Target, an HI0074-family nucleotidyltransferase substrate binding protein from unclassified Candidatus Dependentiae: MERLNQKLASAQKALMRFEEALVKMEAQGEISDYELIRDSVIQRFEFTYEMTWRLLRLFLEKVKLVSLDQLTSPRQIFRVAAQVNILSSADLKIVSDIIEDRNKTTHTYDEEVAEEIAHKLRLYADFMKSIIEQTFLSYYYILRYDSVCAKSAHPEYFFEEKMYRGRIAVNNFW

Starting nanobody: DVQLVESGGGLVQPGGSLRLSCAASESILGGQAMAWYRQGPGEQRELVAVILSRGITVYADSVKGRFTISRDNAKNMVYLLMSNLRPEDTAVYYCNRLLDTPWGQGTQVTVSS

Predicted starting complex, target first:
């Protein structure tokens, strides 16, 4: 089983690399370097988007116990994530824009398409950051609540689970 | 690569206060979730405090109400204000981006009666 902490760390790392490239693209550099940097940023957007919805899918399945048959596409995954308050229903407009532009990245050989996407990437990065951080926050509070309840009620009954959840909360932030 | 340097540790009596500082080599710190961790003798590293990119803060139960994480984005600094310190707070304290590696050298805090 893939651990949620590993997915959180992977999504965070993808986002950090995406933001590093964004900073370079946003700094007014040489023209020839700009197009190379832009295309790299678009590729990092693709990876970050994939890591974000895969993180959400795992969280929804394993923590919120949502059936996998409700989590069959990125659009469905984000819709269910709104139902569990990882994002708001108003945010579903941004989600639609992200999904549309992710699909257009197969056409970034077209300069006009690449530039249209590039202008929105800061907004998309900020949004995916909020998703990743909200998922971390939601997961962290669930683990703390379970740990407190286990200690209070049945220490021996939850000993092995406390050891595993302790590693998840403390050891497995990676 | 962003480098993070922790400072401000020291020897303090129980009930005392310290402010730890985390200096970043680059300005990207302000857009990232930051955390303080600690590792006591023979213990696993544990999360102490988190400040998310939008300013929400989260604390371990053992330090809630006594520790305050904050940041100054203009200075690329993250702080941990520790109040009412106890012997069990003795540890090496580390600053990092949330869930990131590798770790710096940290700063030693010793609370001794």
């Amino acid at each position: 089983m893939e651990r949620l902490n590993q997915k959180l760390a992977s999504a965070q790392k993808a986002l950090m690399r995406f933001e590093e490239a964004l900073v370079k693209m946003e700094a007014q550099g040489e023209i020839s370097d700009y197009e190379l940097i832009r295309d790299s940023v678009i590729q990092r957007f693709e990876f970050t988007y994939e890591m974000t919805w895969r993180l959400l899918r795992l969280f929804l399945e394993k923590v919120k116990l949502v059936s996998l048959d409700q989590l069959t596409s990125p659009r469905q995954i984000f819709r269910v994530a709104a139902q569990v308050n990882i994002l708001s229903s108003a945010d579903l407009k941004i989600v639609s824009d992200i999904i549309e532009d992710r699909n257009k990245t197969t056409h970034t050989y077209d300069e006009e398409v690449a530039e249209e996407i590039a202008h929105k990437l800061r907004l998309y990065a900020d949004f995916m950051k909020s998703i990743i951080e909200q998922t971390f926050l939601s997961y962290y509070y669930i683990l703390r609540y379970d740990s407190v309840c286990a200690k209070s009620a049945h220490p021996e009954y939850f000993f092995e689970e406390k050891m595993y959840r302790g590693r998840i909360a403390v050891n497995n932030f990676w | 690569d962003v480098q993070l340097v922790e400072s401000g540790g020291g020897l303090v009596q129980p009930g005392g206060s310290l402010r730890l500082s985390c200096a970043a080599s680059e300005s990207i710190l302000g857009g990232q979730a930051m955390a303080w961790y600690r590792q006591g003798p023979g213990e696993q590293r544990e999360l102490v405090a988190v400040i998310l990119s939008r300013g929400i803060t989260v604390y371990a139960d053992s330090v809630k109400g006594r520790f305050t994480i904050s940041r100054d984005n203009a200075k690329n600094m993250v702080y941990l204000l520790m109040s009412n310190l106890r012997p069990e707070d003795t540890a090496v304290y580390y600053c990092n981006r949330l869930l990131d590696t590798p770790w710096g050298q940290g700063t030693q805090v010793t609370v001794s009666s």

The site was largely helical, comprising target residues from Asn5 to Glu19 and from Lys129 to Arg144, with Trp174 in a loop. Numbering runs sequentially along each chain rather than by an antibody scheme. Nanobody residues discussed here lie between positions 28 and 100, and all others belong to the target. Every structure and outcome was computed, and none rests on a binding measurement.

Leu52Gln/Arg97Thr, made in the starting nanobody, was predicted to be strongly deleterious. Leu52 in CDR2 had rested against target Glu133, and Arg97 in CDR3 against Met16. With a polar amide replacing the leucine and a short side chain replacing the arginine, no reliable binding mode emerged, and either change could have been responsible.

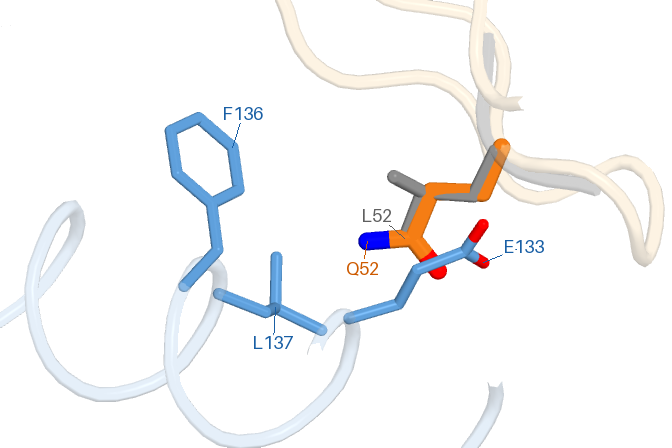
Leu52Gln overlaid on the earlier pose near Glu133, Phe136 and Leu137, with the old side chain gray, the new one orange and target residues blue. Here and below, any dashes link polar atoms that lie close in one sampled model; a bond that most other predictions lack is treated as absent in the text.

Ala33Met in CDR1 was predicted to be beneficial and gave the new working design. Alanine had only grazed target Gln12 and Glu133, whereas methionine packed against both and reached Phe136, suggesting that its flexible, nonpolar chain filled spare room between the helices. As the nanobody shifted, Leu52 also met Phe136 and the Leu98 backbone hydrogen-bonded to Gln12, although Gly31 lost a backbone hydrogen bond to Lys129.

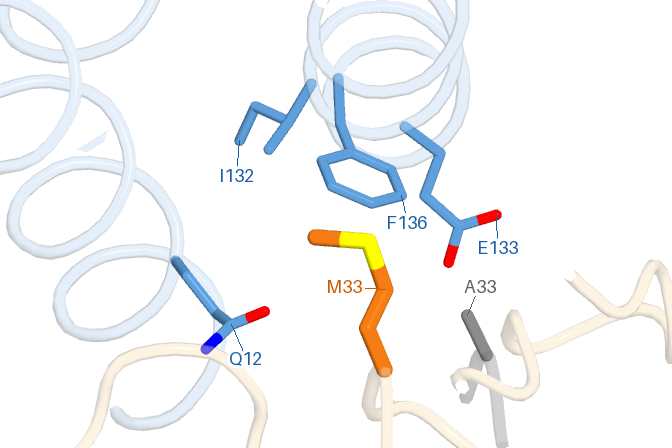
Ala33Met with target Gln12, Ile132, Glu133 and Phe136.

For Leu52Phe, the prediction was strongly deleterious. Leucine had been nestled against target Glu133, Phe136 and Leu137, but the variant could not be placed with confidence. Since phenylalanine is also hydrophobic, its larger, rigid ring was the likely problem.

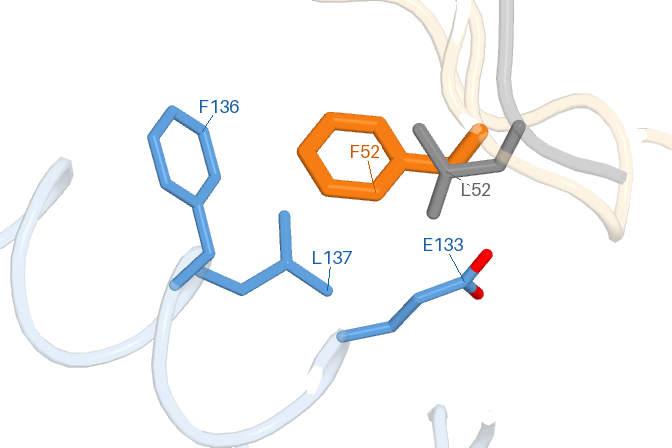
Leu52Phe with target Glu133, Phe136 and Leu137.

Tyr59Leu in CDR2 was predicted to be neutral, and the working design kept tyrosine. Both residues hydrogen-bonded to target Tyr140 through the backbone, which probably explained why the ring was dispensable.

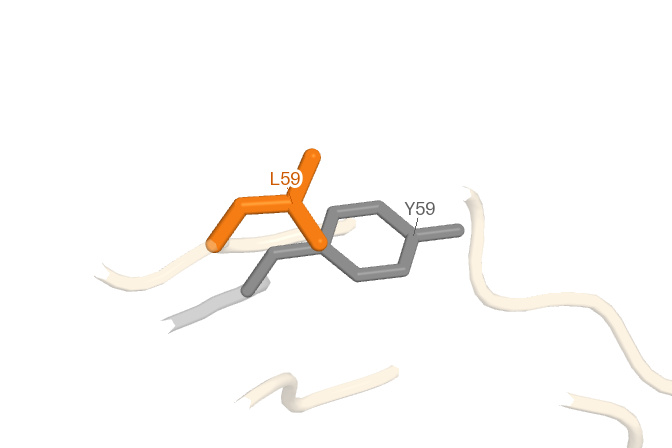
Tyr59Leu, with no target residue near enough to be drawn.

The design with Leu52Ala was predicted to be deleterious. Alanine gave up leucine's packing on target Phe136 and Leu137 and only brushed Glu133. A methyl group apparently fitted but left the hydrophobic patch uncovered.

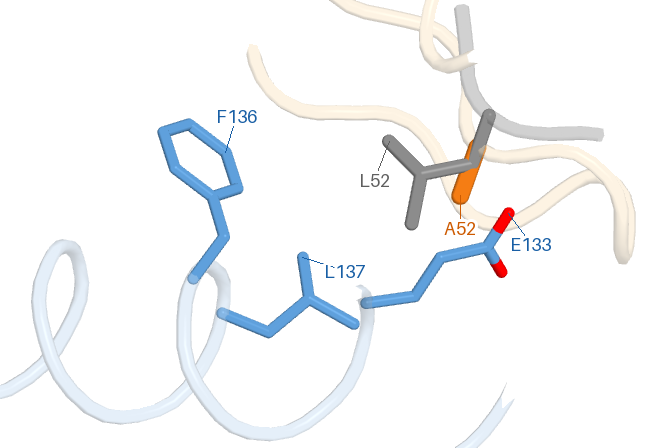
Leu52Ala with target Glu133, Phe136 and Leu137.

Arg54Lys/Leu99Phe was predicted to be beneficial, and both substitutions entered the working design. In CDR3, phenylalanine kept leucine's contact with target Leu8 and added Phe136, a natural partner for an aromatic ring. In CDR2, Arg54 had made no lasting contact, and lysine just reached Glu133. The new packing was the likelier source of the gain, although the two were not separated.

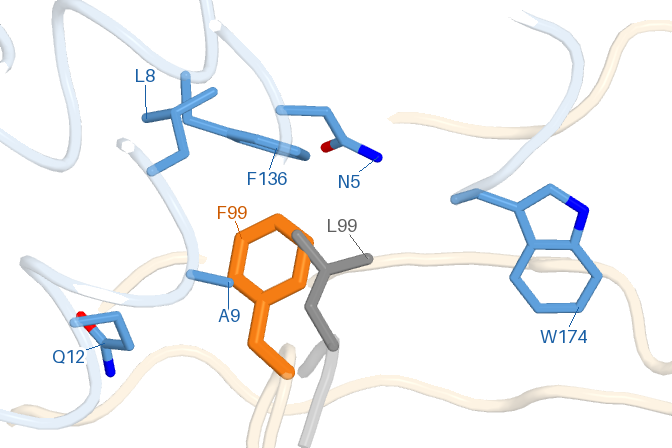
Leu99Phe with target Asn5, Leu8, Ala9, Gln12, Phe136 and Trp174.

A strongly deleterious effect was predicted for Ser53Ala/Leu98Gly. In CDR2, alanine preserved the backbone hydrogen bond to target Glu133 but lacked the hydroxyl for serine's side-chain bond. In CDR3, glycine surrendered Leu98's packing on Phe136. The nanobody moved, parting Met33 from Gln12 and Leu52 from Phe136, and new contacts with Phe136, Leu137 and Tyr140 evidently did not compensate.

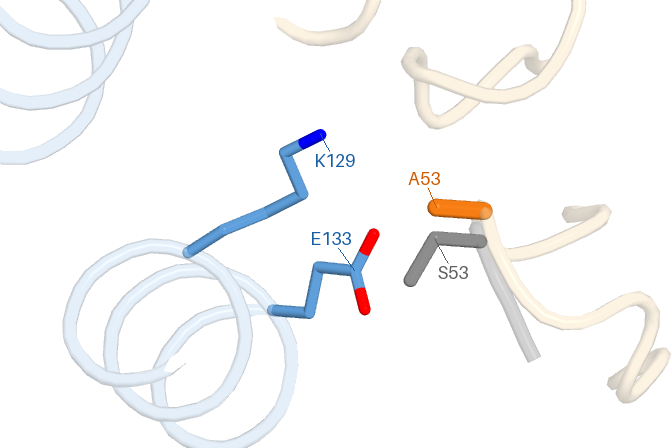
Ser53Ala with target Lys129 and Glu133.

Ile28Thr/Asp100Leu was predicted to be beneficial and became the working design. Position 28 in CDR1 had no persistent target contact with either residue. In CDR3, Asp100 had by then no stable partner, whereas leucine packed on target Ala9. Covering that methyl group with a nonpolar side chain plausibly helped, though a contribution from Thr28 could not be excluded.

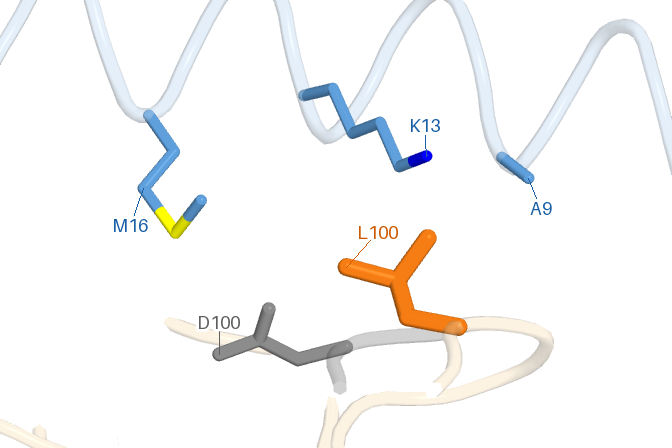
Asp100Leu with target Ala9, Lys13 and Met16.

Leu52His/Phe99Met was predicted to be strongly deleterious, and no dependable pose was found. It put a polar ring where Leu52 had met target Glu133, Phe136 and Leu137, and a flexible chain where Phe99 had lain against Asn5, Leu8 and Phe136. Either could have disrupted the packing around Phe136.

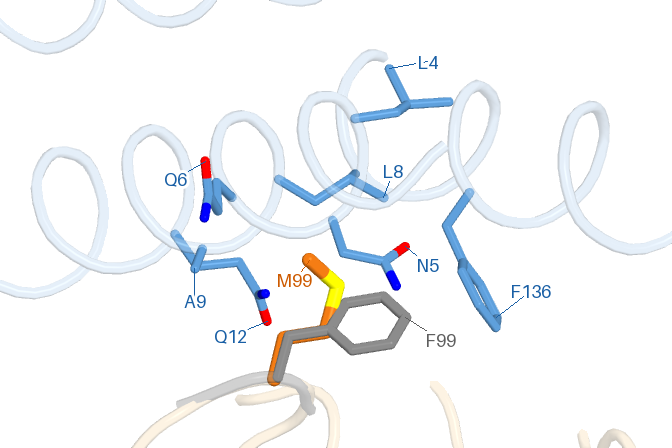
Phe99Met overlaid on the earlier pose, with target residues including Asn5, Leu8 and Phe136.

With Gln32Met/Ser53Asn, the predicted effect was strongly deleterious. In CDR1, methionine retained glutamine's contact with target Met16 and added Gln12. Asn53 leaned on Lys129 and kept the backbone bond to Glu133, but serine's side-chain bond disappeared, as did Gly31's bond to Lys129, which the working design had regained. The lost hydrogen bonds may have outweighed the added packing.

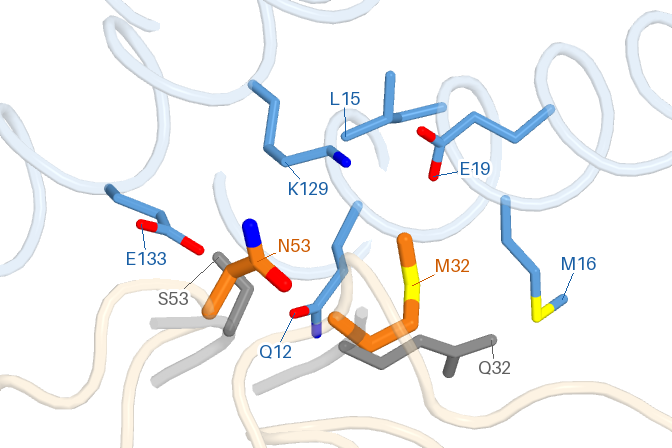
Ser53Asn and Gln32Met with target residues including Gln12, Met16, Lys129 and Glu133.

The pair Gly31Leu/Leu100Asp was predicted to be strongly deleterious. Leu31 in CDR1 maintained the backbone bond to target Lys129 and added packing on Glu19. Asp100 lay against Met16, a poor partner for a carboxylate, instead of Ala9. Arg97 gained a salt bridge to Glu20, but this apparently could not offset the loss of Leu100, of glycine's backbone freedom, or of both.

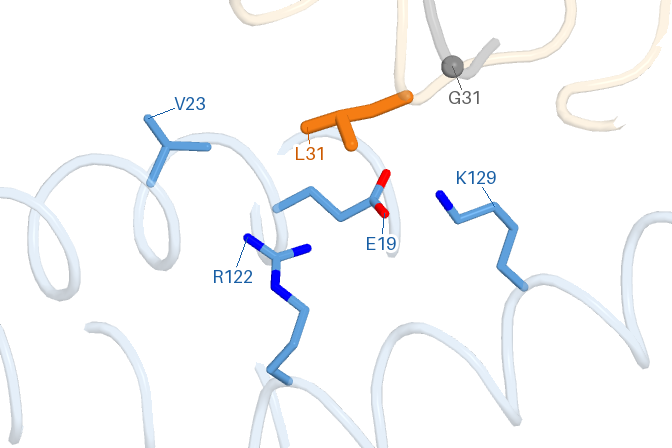
Gly31Leu with target Glu19, Val23, Arg122 and Lys129.

Tyr59Ala/Phe99Val was predicted to be strongly deleterious. Valine met target Phe173 in place of Asn5, Leu8 and Phe136, and Ala59 no longer held the backbone bond to Tyr140. Because alanine has the backbone groups needed, that loss probably reflected the shifted pose, which also drew Leu52 off Phe136 and Ile56 off Leu137.

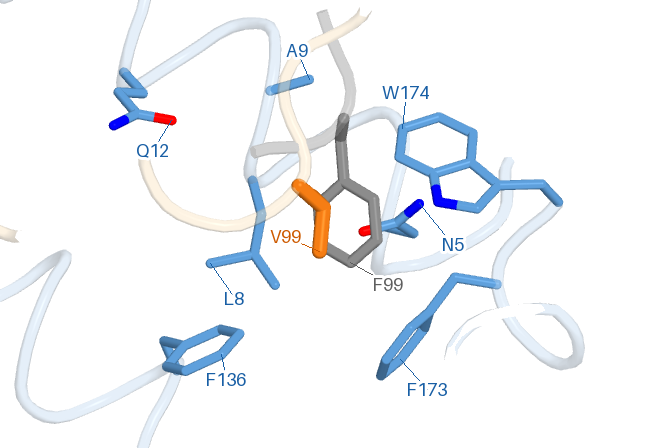
Phe99Val with target residues including Asn5, Leu8, Phe136 and Phe173.

Met33Ala/Leu100Asp, which restored two starting residues, was predicted to be strongly deleterious. Alanine lost target Phe136 and scarcely reached Gln12 and Glu133, while aspartate again traded Ala9 for Met16. The Leu98 backbone bond to Gln12 also vanished. The Arg97 salt bridge to Glu20 reappeared but seemed a poor exchange for the nonpolar packing.

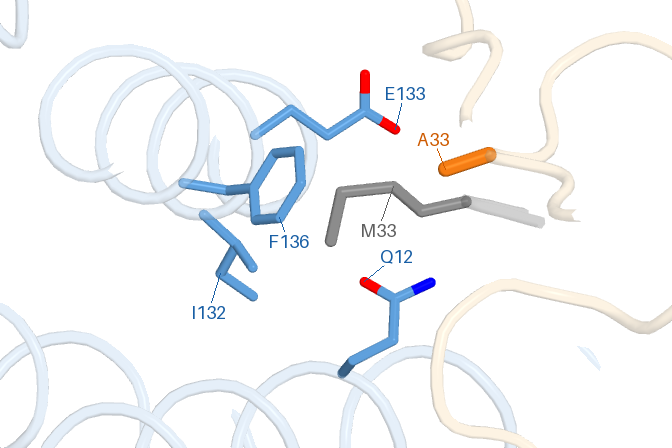
Met33Ala with target Gln12, Ile132, Glu133 and Phe136.

In CDR2, Leu52Trp/Thr57Leu was predicted to be strongly deleterious and yielded no credible pose. Thr57 had made no sustained contact, so suspicion fell on tryptophan, which was probably too bulky for leucine's place against target Glu133, Phe136 and Leu137.

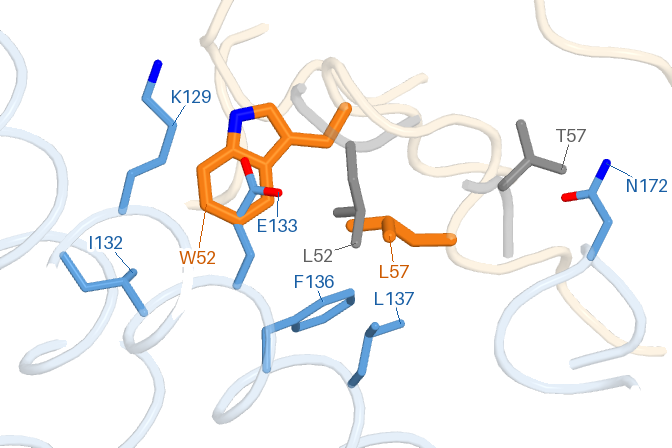
Leu52Trp and Thr57Leu overlaid on the earlier pose, with target residues including Glu133, Phe136, Leu137 and Asn172.

The prediction for Arg97Asn/Phe99Leu was strongly deleterious. Asparagine made only glancing contact with target Gln12 and Met16, where the long arginine had packed on Met16, and Leu99 held none of phenylalanine's contacts. Gln32 also left Met16, and Leu52 left Phe136, suggesting that shortening these CDR3 side chains unsettled the other loops.

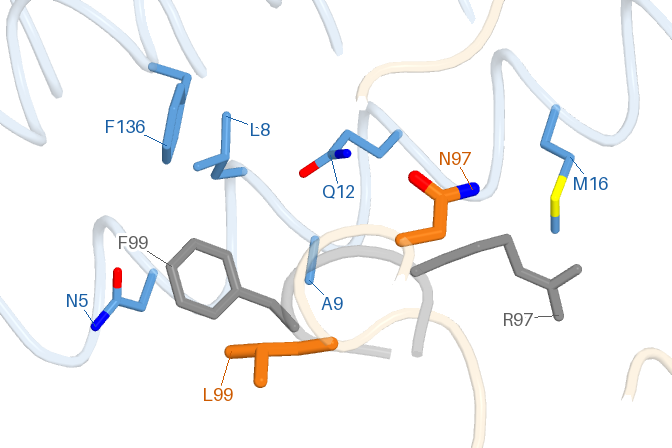
Phe99Leu and Arg97Asn with target Asn5, Leu8, Ala9, Gln12, Met16 and Phe136.

Thr57Gln was predicted to be neutral and was not carried forward. Neither polar side chain engaged the target consistently, as expected of a peripheral position.

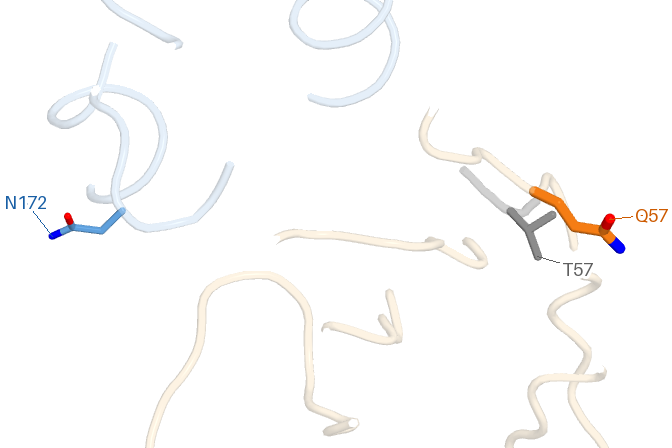
Thr57Gln with target Asn172.

Gly31Leu/Val58Ala was predicted to be deleterious. This time Leu31 lost the backbone bond to target Lys129 and found no other partner. In CDR2, alanine kept valine's contact with Tyr140 but fell short of Trp174. Either loss could have accounted for the decline.

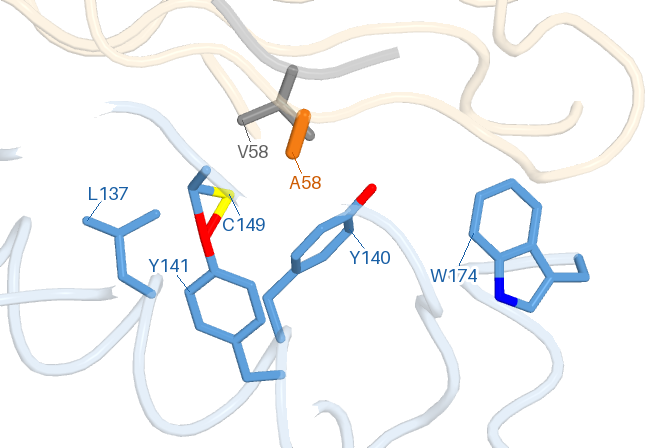
Val58Ala with target residues including Leu137, Tyr140 and Trp174.

A deleterious effect was predicted for Leu52Gly/Thr57Arg. Glycine abandoned target Phe136 and Leu137 and only skimmed Glu133, while arginine made a marginal contact with Tyr141 that threonine had lacked. As with alanine, a small residue at position 52 allowed a pose but probably left the patch underfilled.

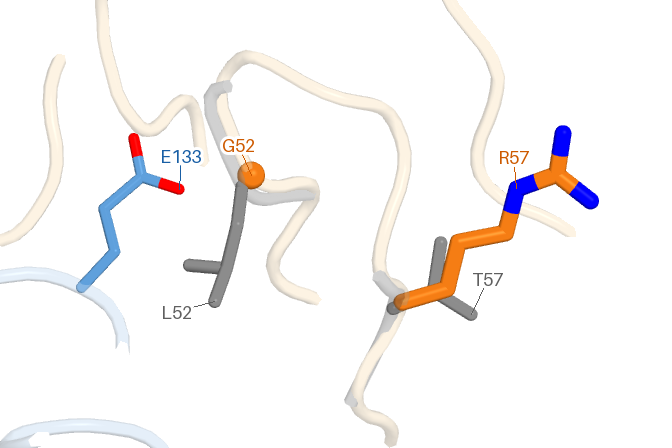
Leu52Gly and Thr57Arg near target Glu133, with the earlier nanobody overlaid on the new pose.

The best design carried Ile28Thr/Ala33Met/Arg54Lys/Leu99Phe/Asp100Leu. It was predicted to be a large improvement on the starting nanobody, with a confidently modelled interface.

Final nanobody: DVQLVESGGGLVQPGGSLRLSCAASESTLGGQMMAWYRQGPGEQRELVAVILSKGITVYADSVKGRFTISRDNAKNMVYLLMSNLRPEDTAVYYCNRLFLTPWGQGTQVTVSS

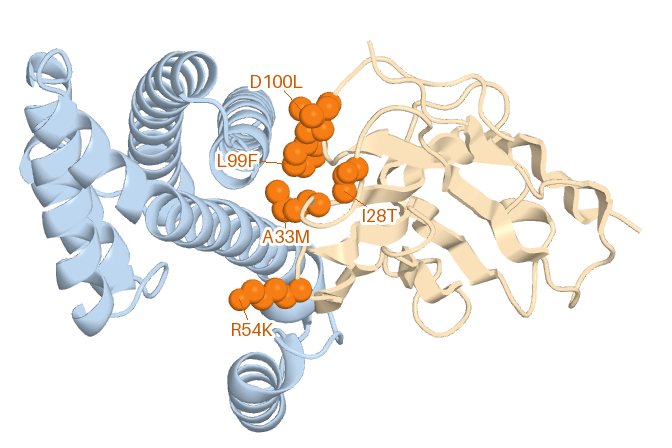
The final complex, with the target pale blue, the nanobody pale orange and side chains that differ from the start as orange spheres.

The predictions favored a close-fitting nonpolar cluster around target Phe136, formed by nanobody Met33, Val50, Leu52, Leu98 and Phe99. Position 33 preferred methionine's reach to alanine. Position 52 suited a medium-sized aliphatic side chain, since designs with smaller residues fared worse and those with aromatic or polar ones lost a reliable pose. Paired substitutions supported, less directly, an aromatic ring at 99 against Leu8 and Phe136, leucine at 100 against Ala9, a long side chain at 97 against Met16, and valine at 58 against Tyr140 and Trp174.

Around this cluster, the favored design placed a small hydroxyl at 53 for target Glu133 and glycine at 31 beside Lys129. It also had backbone hydrogen bonds from 59 to Tyr140 and from 98 to Gln12, and a salt bridge from framework Asp61 to Arg144. Positions 57 and 59 tolerated glutamine and leucine, respectively, without gain. The changes to avoid, on these predictions, were resizing Leu52, trimming the other side chains around Phe136, replacing Ser53 and returning a carboxylate to position 100.